# Antibody substitutions against a Clostridium conserved domain protein

Target, a conserved domain protein from Clostridium (possibly one domain of it): MKNKLKKLRLQFGLTQGELAQKLKVARPTISNIEREIYTPSGSLMIRIANFFGKPAEQIFFEDSVMQEEQKII

Starting antibody Fv, with heavy (HC) and light (LC) chains each numbered sequentially: VH: QVQLVQSGAEVKKPGASVKVSCKGSGYDFINERLHWVRQAPGQRLEWIGEIIPFIEFEKYNQKFKGRVTLTVDISASTAYMELSSLRSEDTAVYYCARTRLVVEYSIMIWGQGTLVTVSS VL: DVVMTQSPLSLPVTPGEPASISCRSSQSLDDDDDYNTFNWYLQKPGQSPQLLIYGISNRYSGVPDRFSGSGSGTDFTLKISRVEAEDVGVYYCMQRHNGKYTFGQGTKVEIK

Predicted complex (target, then binder):
Amino acid sequence: MKNKLKKLRLQFGLTQGELAQKLKVARPTISNIEREIYTPSGSLMIRIANFFGKPAEQIFFEDSVMQEEQKII
Amino acid sequence: QVQLVQSGAEVKKPGASVKVSCKGSGYDFINERLHWVRQAPGQRLEWIGEIIPFIEFEKYNQKFKGRVTLTVDISASTAYMELSSLRSEDTAVYYCARTRLVVEYSIMIWGQGTLVTVSS
Amino acid sequence: DVVMTQSPLSLPVTPGEPASISCRSSQSLDDDDDYNTFNWYLQKPGQSPQLLIYGISNRYSGVPDRFSGSGSGTDFTLKISRVEAEDVGVYYCMQRHNGKYTFGQGTKVEIK
Repeated sequence: MKNKLKKLRLQFGLTQGELAQKLKVARPTISNIEREIYTPSGSLMIRIANFFGKPAEQIFFEDSVMQEEQKII
Repeated sequence: QVQLVQSGAEVKKPGASVKVSCKGSGYDFINERLHWVRQAPGQRLEWIGEIIPFIEFEKYNQKFKGRVTLTVDISASTAYMELSSLRSEDTAVYYCARTRLVVEYSIMIWGQGTLVTVSS
Repeated sequence: DVVMTQSPLSLPVTPGEPASISCRSSQSLDDDDDYNTFNWYLQKPGQSPQLLIYGISNRYSGVPDRFSGSGSGTDFTLKISRVEAEDVGVYYCMQRHNGKYTFGQGTKVEIK
């Protein structure tokens, strides 16, 4: 899942370990989300969104084949 | 031209506490990273900790853990550093400083410093 | 804990001559995930520190081009190609590593 987690975390100068501690997850969880290897659960997405004071949709994005079809119209 | 203006010099006895203030611009203050750094006479600069008000985040140098508290009064555009259980080794000039977010993470804007003297 | 070691600790210079200051860190500047970086500061007599070089080699706004930074890993250098009288003061290296800030001992540059 595409996301802006690394950009947003670094905007606040947090290490992966510090963010993991605040979100009560392991550091590898943060690393894997930022590398787009792991898709966080809906509850974890909400906790991340609340921590940064941003809607989850501004942090996490879906790739959709349908977006290319909309441009044709 | 952003400036950080600190409170005046203080003289304390061992075992007391000191609270140093640092006043900056109000709007930028919530979105800034604020640092505290000290310099004992003839010694190196020593980072004490940082605070990011927007995300309610504080981080401390482990050396000061349990003795230092960083706080912010956003409505007054003022940061505070409180250091407790003072020792003679805590005699230093205490600086507040700010970092621009993103990319640089460099401590760029420093207050004028506050001399804290701890003596019996 | 990161230890930053500067050399020399005292550097008397003649105006117009070059100067070089070394800084060695006990921790390599190697982890991009948390944005580790290395900076140089100058504290002129009676003043607060001021930023000279950030990100190893980038001059901060208003810093003369006679100042240059270089290095990688654990070894970093600040060079002044031609020292001027206004360059006197104490120079500090700083490393940001794993979200923590560590300064060197300082190098006092003075006119001999």

All structures and binding effects described here are computed predictions, not measurements.

## HC p.Ile55Asp + HC p.Tyr105Ile + LC p.Gly99Phe

The starting design has no reliable placement on the target, so its contacts are unknown. What do these CDR-H2, CDR-H3 and CDR-L3 substitutions do?

Prediction: The mutant ranks worse, with no dependable contacts to explain why. Like any losing mutant, it is set aside.

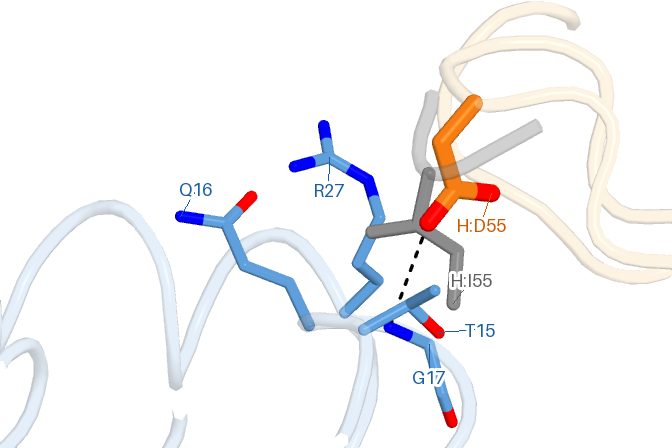
HC p.Ile55Asp near target Gln16 and Arg27, with the old side chain gray, the new one orange and target residues blue. In every panel, a dashed line is a polar contact in that particular model; the text follows the consensus of the predictions, so the two can differ.

## HC p.Arg33Trp + HC p.Glu56Gln + HC p.Lys59Tyr

What if three charged residues in CDR-H1 and CDR-H2, their partners unknown, become neutral?

Prediction: Predicted affinity is lower than at the start. Placement remains too uncertain to suggest a cause.

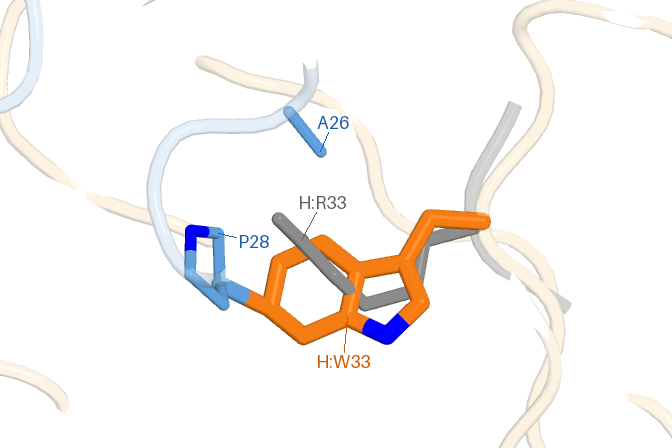
HC p.Arg33Trp with target Ala26 and Pro28.

## HC p.Phe57Arg

HC Phe57 in CDR-H2 has no established contacts. How does a positive charge fare here?

Prediction: It is a predicted loss, again without a trustworthy structure to interpret.

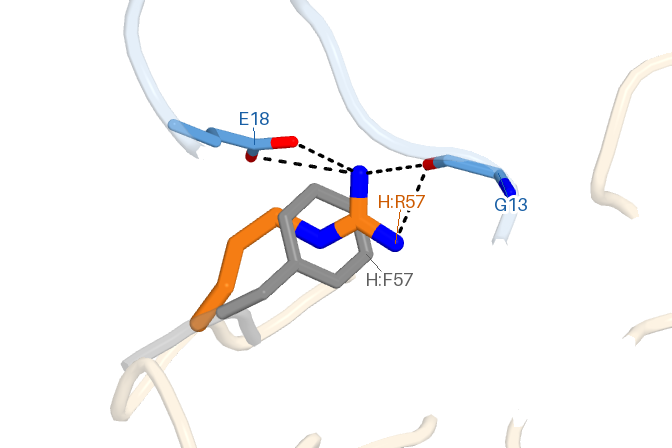
HC p.Phe57Arg with target Gly13 and Glu18.

## HC p.Val102Tyr

HC Val102 in CDR-H3 has no established contacts either. How does an aromatic ring fare here?

Prediction: The mutant ranks better and becomes the best design so far. The antibody now docks convincingly, with HC Tyr102 against target Gln11 and Phe12. The ring probably reaches helical surface that valine cannot.

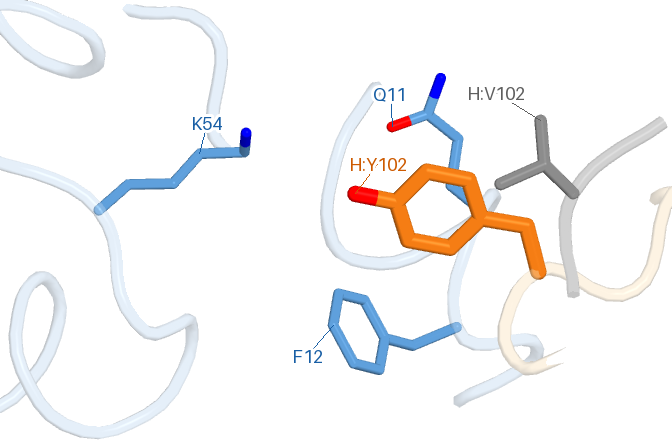
HC p.Val102Tyr with target Gln11, Phe12 and Lys54.

## LC p.Arg96Lys

LC Arg96 in CDR-L3 hydrogen-bonds to the backbone of target Gly13, in a loop. What happens with lysine?

Prediction: The predicted loss is large, and docking becomes uncertain. Since the charge is unchanged, arginine's reach and hydrogen-bonding geometry likely matter.

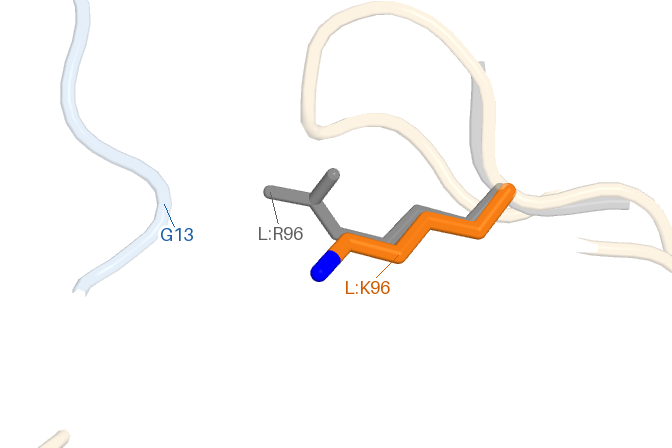
LC p.Arg96Lys with target Gly13.

## HC p.Arg33Tyr + LC p.Asp33Ile + LC p.Tyr35Asn

HC Arg33 lies against target Phe12 and hydrogen-bonds to its backbone. In CDR-L1, Asp33 forms a salt bridge with target Lys6, and Tyr35 meets target Leu10 and Gln11. What does replacing all three do?

Prediction: The mutant ranks far worse and cannot be placed reliably. Lost polar bonds may contribute, but the effects cannot be separated.

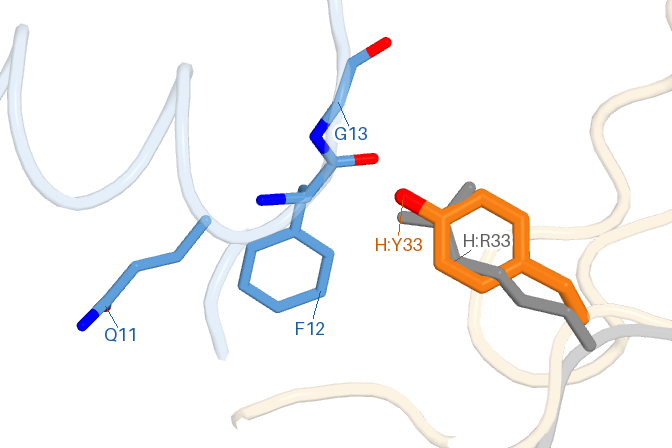
HC p.Arg33Tyr with target Gln11, Phe12 and Gly13.

## HC p.Glu104Asp

HC Glu104 in CDR-H3 makes no lasting target contact. What does shortening it do?

Prediction: It is predicted to be deleterious. Aspartate also finds no steady partner, but the antibody shifts, and target Gln11 loses its backbone hydrogen bond with HC Val103 and its contact with LC Tyr35. The effect seems indirect.

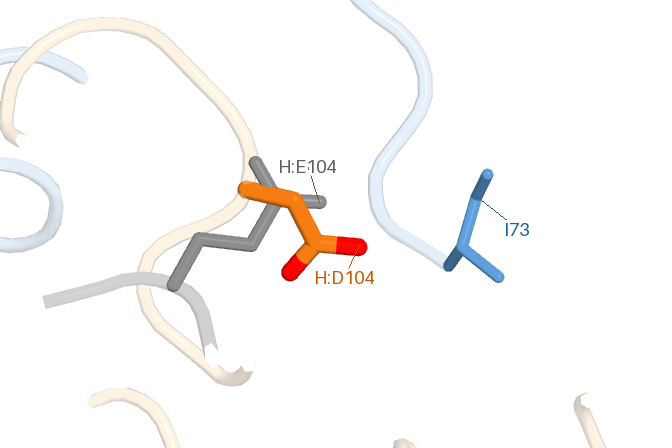
HC p.Glu104Asp with target Ile73.

## HC p.Lys59Tyr

HC Lys59 in CDR-H2 forms a salt bridge with target Glu18. How does tyrosine compare?

Prediction: Predicted affinity is much lower, and no clear binding mode remains. Neutral tyrosine cannot preserve the charge pair, which is the likely cause.

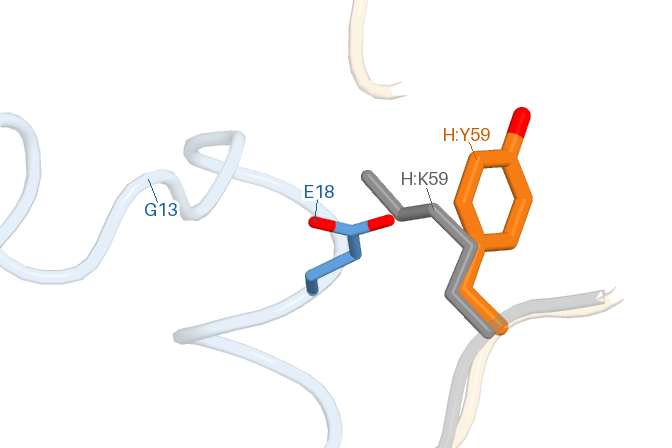
HC p.Lys59Tyr with target Gly13 and Glu18.

## HC p.Leu101Ser + HC p.Tyr102Asn + HC p.Val103His

This CDR-H3 stretch covers target Gln11, Phe12 and Gly13. What if it becomes more polar?

Prediction: The mutant is far inferior by the score, with no settled position. Removing hydrophobic cover from target Phe12 is a plausible reason.

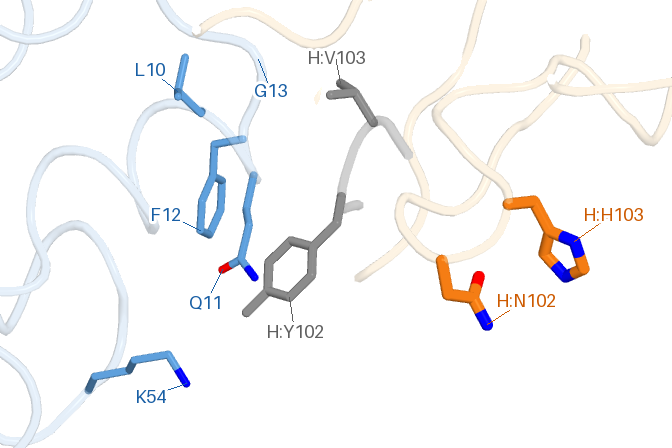
HC p.Tyr102Asn + HC p.Val103His with target Gln11, Phe12 and Gly13.

## HC p.Arg33Phe + HC p.Ile55Leu + LC p.Arg96Asn

Both arginines hydrogen-bond to the target backbone, while HC Ile55 nestles among target Phe12, Leu14 and Phe51. How does this combination fare?

Prediction: It brings a large predicted loss and uncertain docking. Removing the arginines may be enough, given the earlier result at LC Arg96; leucine's own effect is unknown.

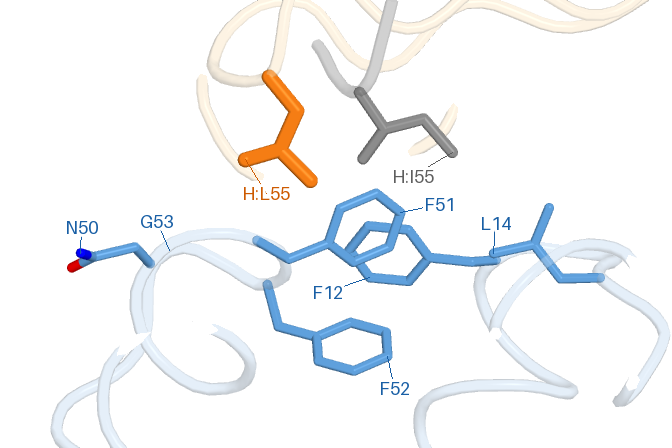
HC p.Ile55Leu with target Phe12, Leu14 and Phe51.

## HC p.Arg33Met + HC p.Leu101Tyr + LC p.Tyr35Ile

HC Arg33 and Leu101 both touch target Phe12, and LC Tyr35 meets target Leu10 and Gln11. What follows from reshaping them?

Prediction: The set is predicted to be strongly deleterious, leaving contacts unresolved. Methionine lacks arginine's hydrogen-bond donors, and the new tyrosine may crowd target Phe12.

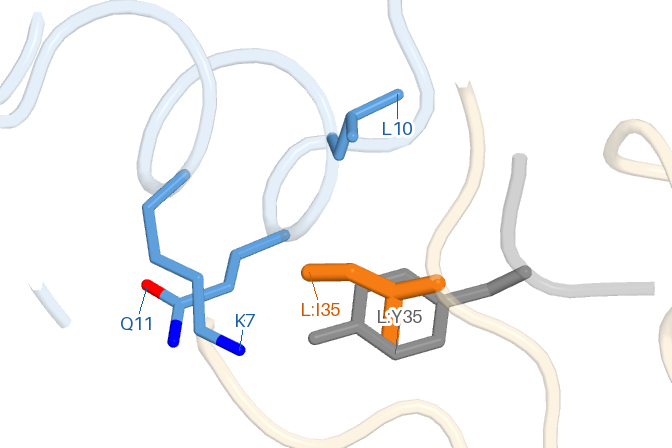
LC p.Tyr35Ile with target Lys7, Leu10 and Gln11.

## HC p.Phe54Trp + HC p.Ile55Thr + HC p.Tyr102Trp

All three original residues contact target Phe12, and HC Phe54 in CDR-H2 also reaches target Phe52 and Gly53. What do two larger rings and a threonine do?

Prediction: The mutant ranks far worse and loses its defined placement. Added bulk and reduced hydrophobic contact could both disturb the fit.

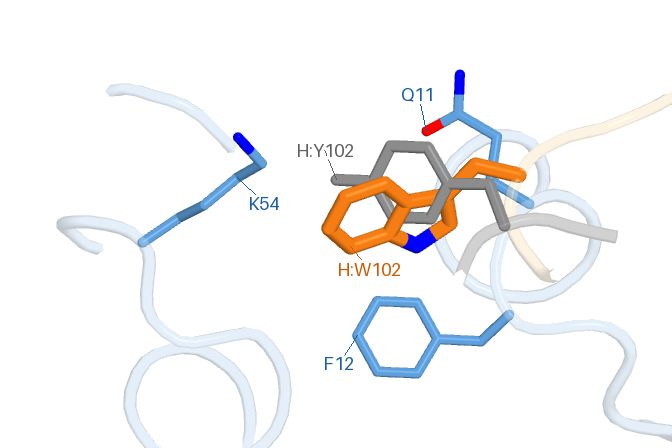
HC p.Tyr102Trp with target Gln11, Phe12 and Lys54.

## HC p.Phe54Val + HC p.Phe57Met + LC p.Tyr35Arg

HC Phe57 rests against target Leu14, Glu18 and Lys22, HC Phe54 against target Phe12, and LC Tyr35 against target Leu10. What if all three rings go?

Prediction: Modelled affinity is much lower, and docking is unreliable. Lost aromatic packing may be responsible.

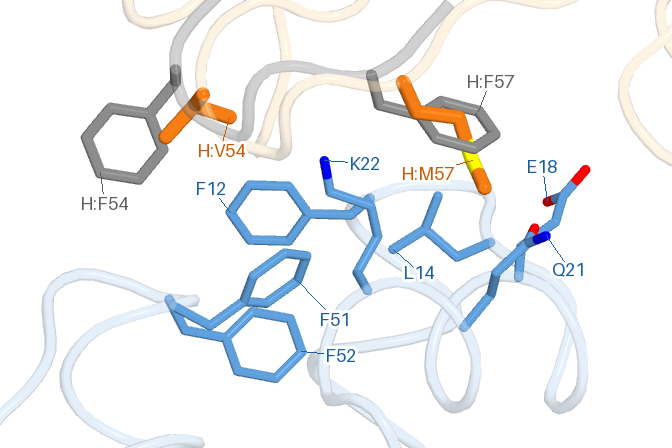
HC p.Phe54Val + HC p.Phe57Met with target Phe12, Leu14, Glu18 and Phe52.

## HC p.Glu56Asp + HC p.Val103Thr + LC p.His97Tyr

The backbones of HC Glu56 and Val103 hydrogen-bond to target Lys22 and Gln11, respectively; the valine also touches target Gly13. LC His97 in CDR-L3 has no steady partner. How does this combination fare?

Prediction: It is a predicted gain, and all three substitutions join the best design so far. HC Asp56 keeps its bond, while HC Thr103 only grazes target Gln11. The HC Ile55 backbone gains a hydrogen bond to target Lys22. HC Tyr102 trades packing against target Gln11 for Leu8 and hydrogen-bonds to the target Phe52 backbone. These neighboring adjustments may explain the gain, though no single substitution can be credited.

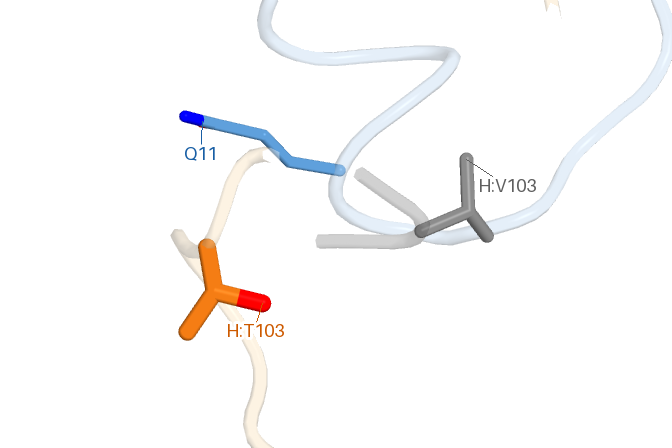
HC p.Val103Thr with target Gln11.

## HC p.Phe54Leu + HC p.Phe57Val + LC p.Asp34Trp

The two HC rings cover a patch including target Phe12, Leu14 and Phe52, while LC Asp34 in CDR-L1 skims target Leu10. What do these replacements do?

Prediction: A large predicted loss follows, with no dependable placement. Smaller aliphatic side chains may cover the patch poorly, although tryptophan could also interfere.

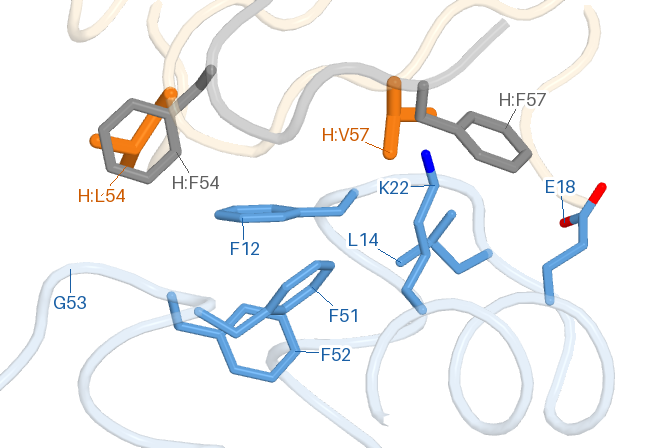
HC p.Phe54Leu + HC p.Phe57Val with target Phe12, Leu14, Lys22 and Phe52.

## HC p.Lys59Asp + HC p.Arg100Ser + LC p.Tyr35Gly

HC Lys59 pairs with target Glu18, HC Arg100 in CDR-H3 has no steady target contact, and LC Tyr35 touches target Leu10. What happens when all three change?

Prediction: The mutant is far inferior by the score. HC Asp59 and Glu50 now sit near target Glu18, suggesting charge repulsion, and LC Gly35 hardly reaches target Leu10. HC Arg33 gains a hydrogen bond to the target Gly13 backbone, but it and HC Phe54 both lose packing.

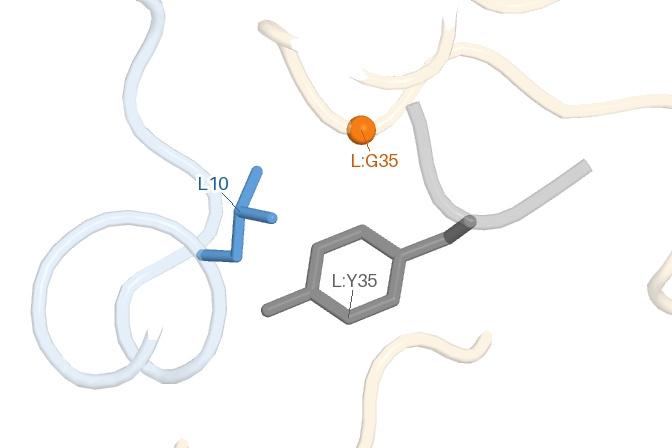
LC p.Tyr35Gly with target Leu10.

## HC p.Glu104Asp + LC p.Tyr35Gly + LC p.Asn98Asp

HC Glu104 now brushes target Gln11, LC Tyr35 touches target Leu10, and LC Asn98 in CDR-L3 skims target Thr15. What happens when these three change?

Prediction: The mutant is superior by the score and is kept. The new residues make little or no target contact. However, HC Arg33 now meets target Gly13, LC Asp33 meets target Gln16, and LC Asp34 gains a salt bridge with target Arg27. Glycine may let CDR-L1 settle differently, but its effect is not isolated. Two of these substitutions appear in earlier losing mutants, so context seems to matter.

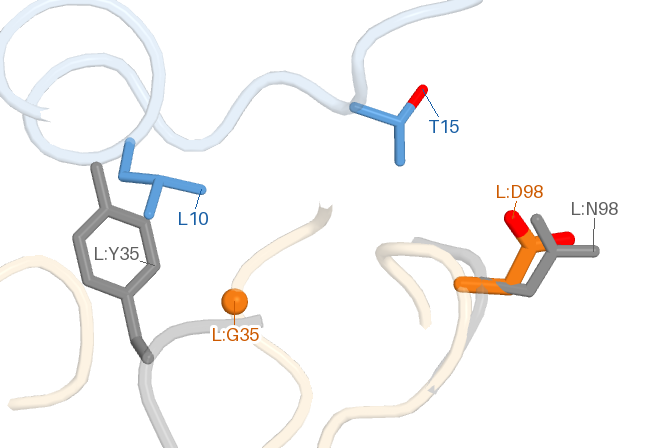
LC p.Tyr35Gly + LC p.Asn98Asp with target Leu10 and Thr15.

## The final design

The overall best ranks far better than the start and has a confidently modelled interface. It carries HC p.Glu56Asp + HC p.Val102Tyr + HC p.Val103Thr + HC p.Glu104Asp + LC p.Tyr35Gly + LC p.His97Tyr + LC p.Asn98Asp.

Final sequence: VH: QVQLVQSGAEVKKPGASVKVSCKGSGYDFINERLHWVRQAPGQRLEWIGEIIPFIDFEKYNQKFKGRVTLTVDISASTAYMELSSLRSEDTAVYYCARTRLYTDYSIMIWGQGTLVTVSS VL: DVVMTQSPLSLPVTPGEPASISCRSSQSLDDDDDGNTFNWYLQKPGQSPQLLIYGISNRYSGVPDRFSGSGSGTDFTLKISRVEAEDVGVYYCMQRYDGKYTFGQGTKVEIK

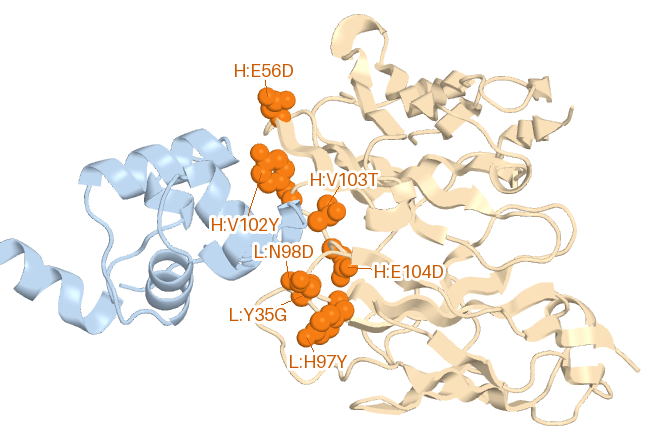
The final complex, with the target pale blue, the antibody pale orange and side chains that differ from the start as orange spheres.

## What this target wants from a binder

The predictions favor aromatic and hydrophobic cover over target Phe12, Leu14 and their neighbors, supplied by HC Phe54, Ile55, Phe57, Leu101 and Tyr102. The clearest support is for HC Tyr102, which gives a predicted gain on its own.

Around this patch they favor specific polar partners: a positive HC Lys59 for target Glu18, and LC Arg96 for the target Gly13 backbone. With less direct support, they also favor HC Arg33 beside target Phe12, and an acidic CDR-L1 whose Asp34 pairs with target Arg9 and Arg27.

They argue against placing negative charge near target Glu18, treating lysine as equivalent to LC Arg96, or resizing several of the central hydrophobic side chains at once. Peripheral positions appear to offer more room for change, with predicted gains that depend on the accompanying substitutions.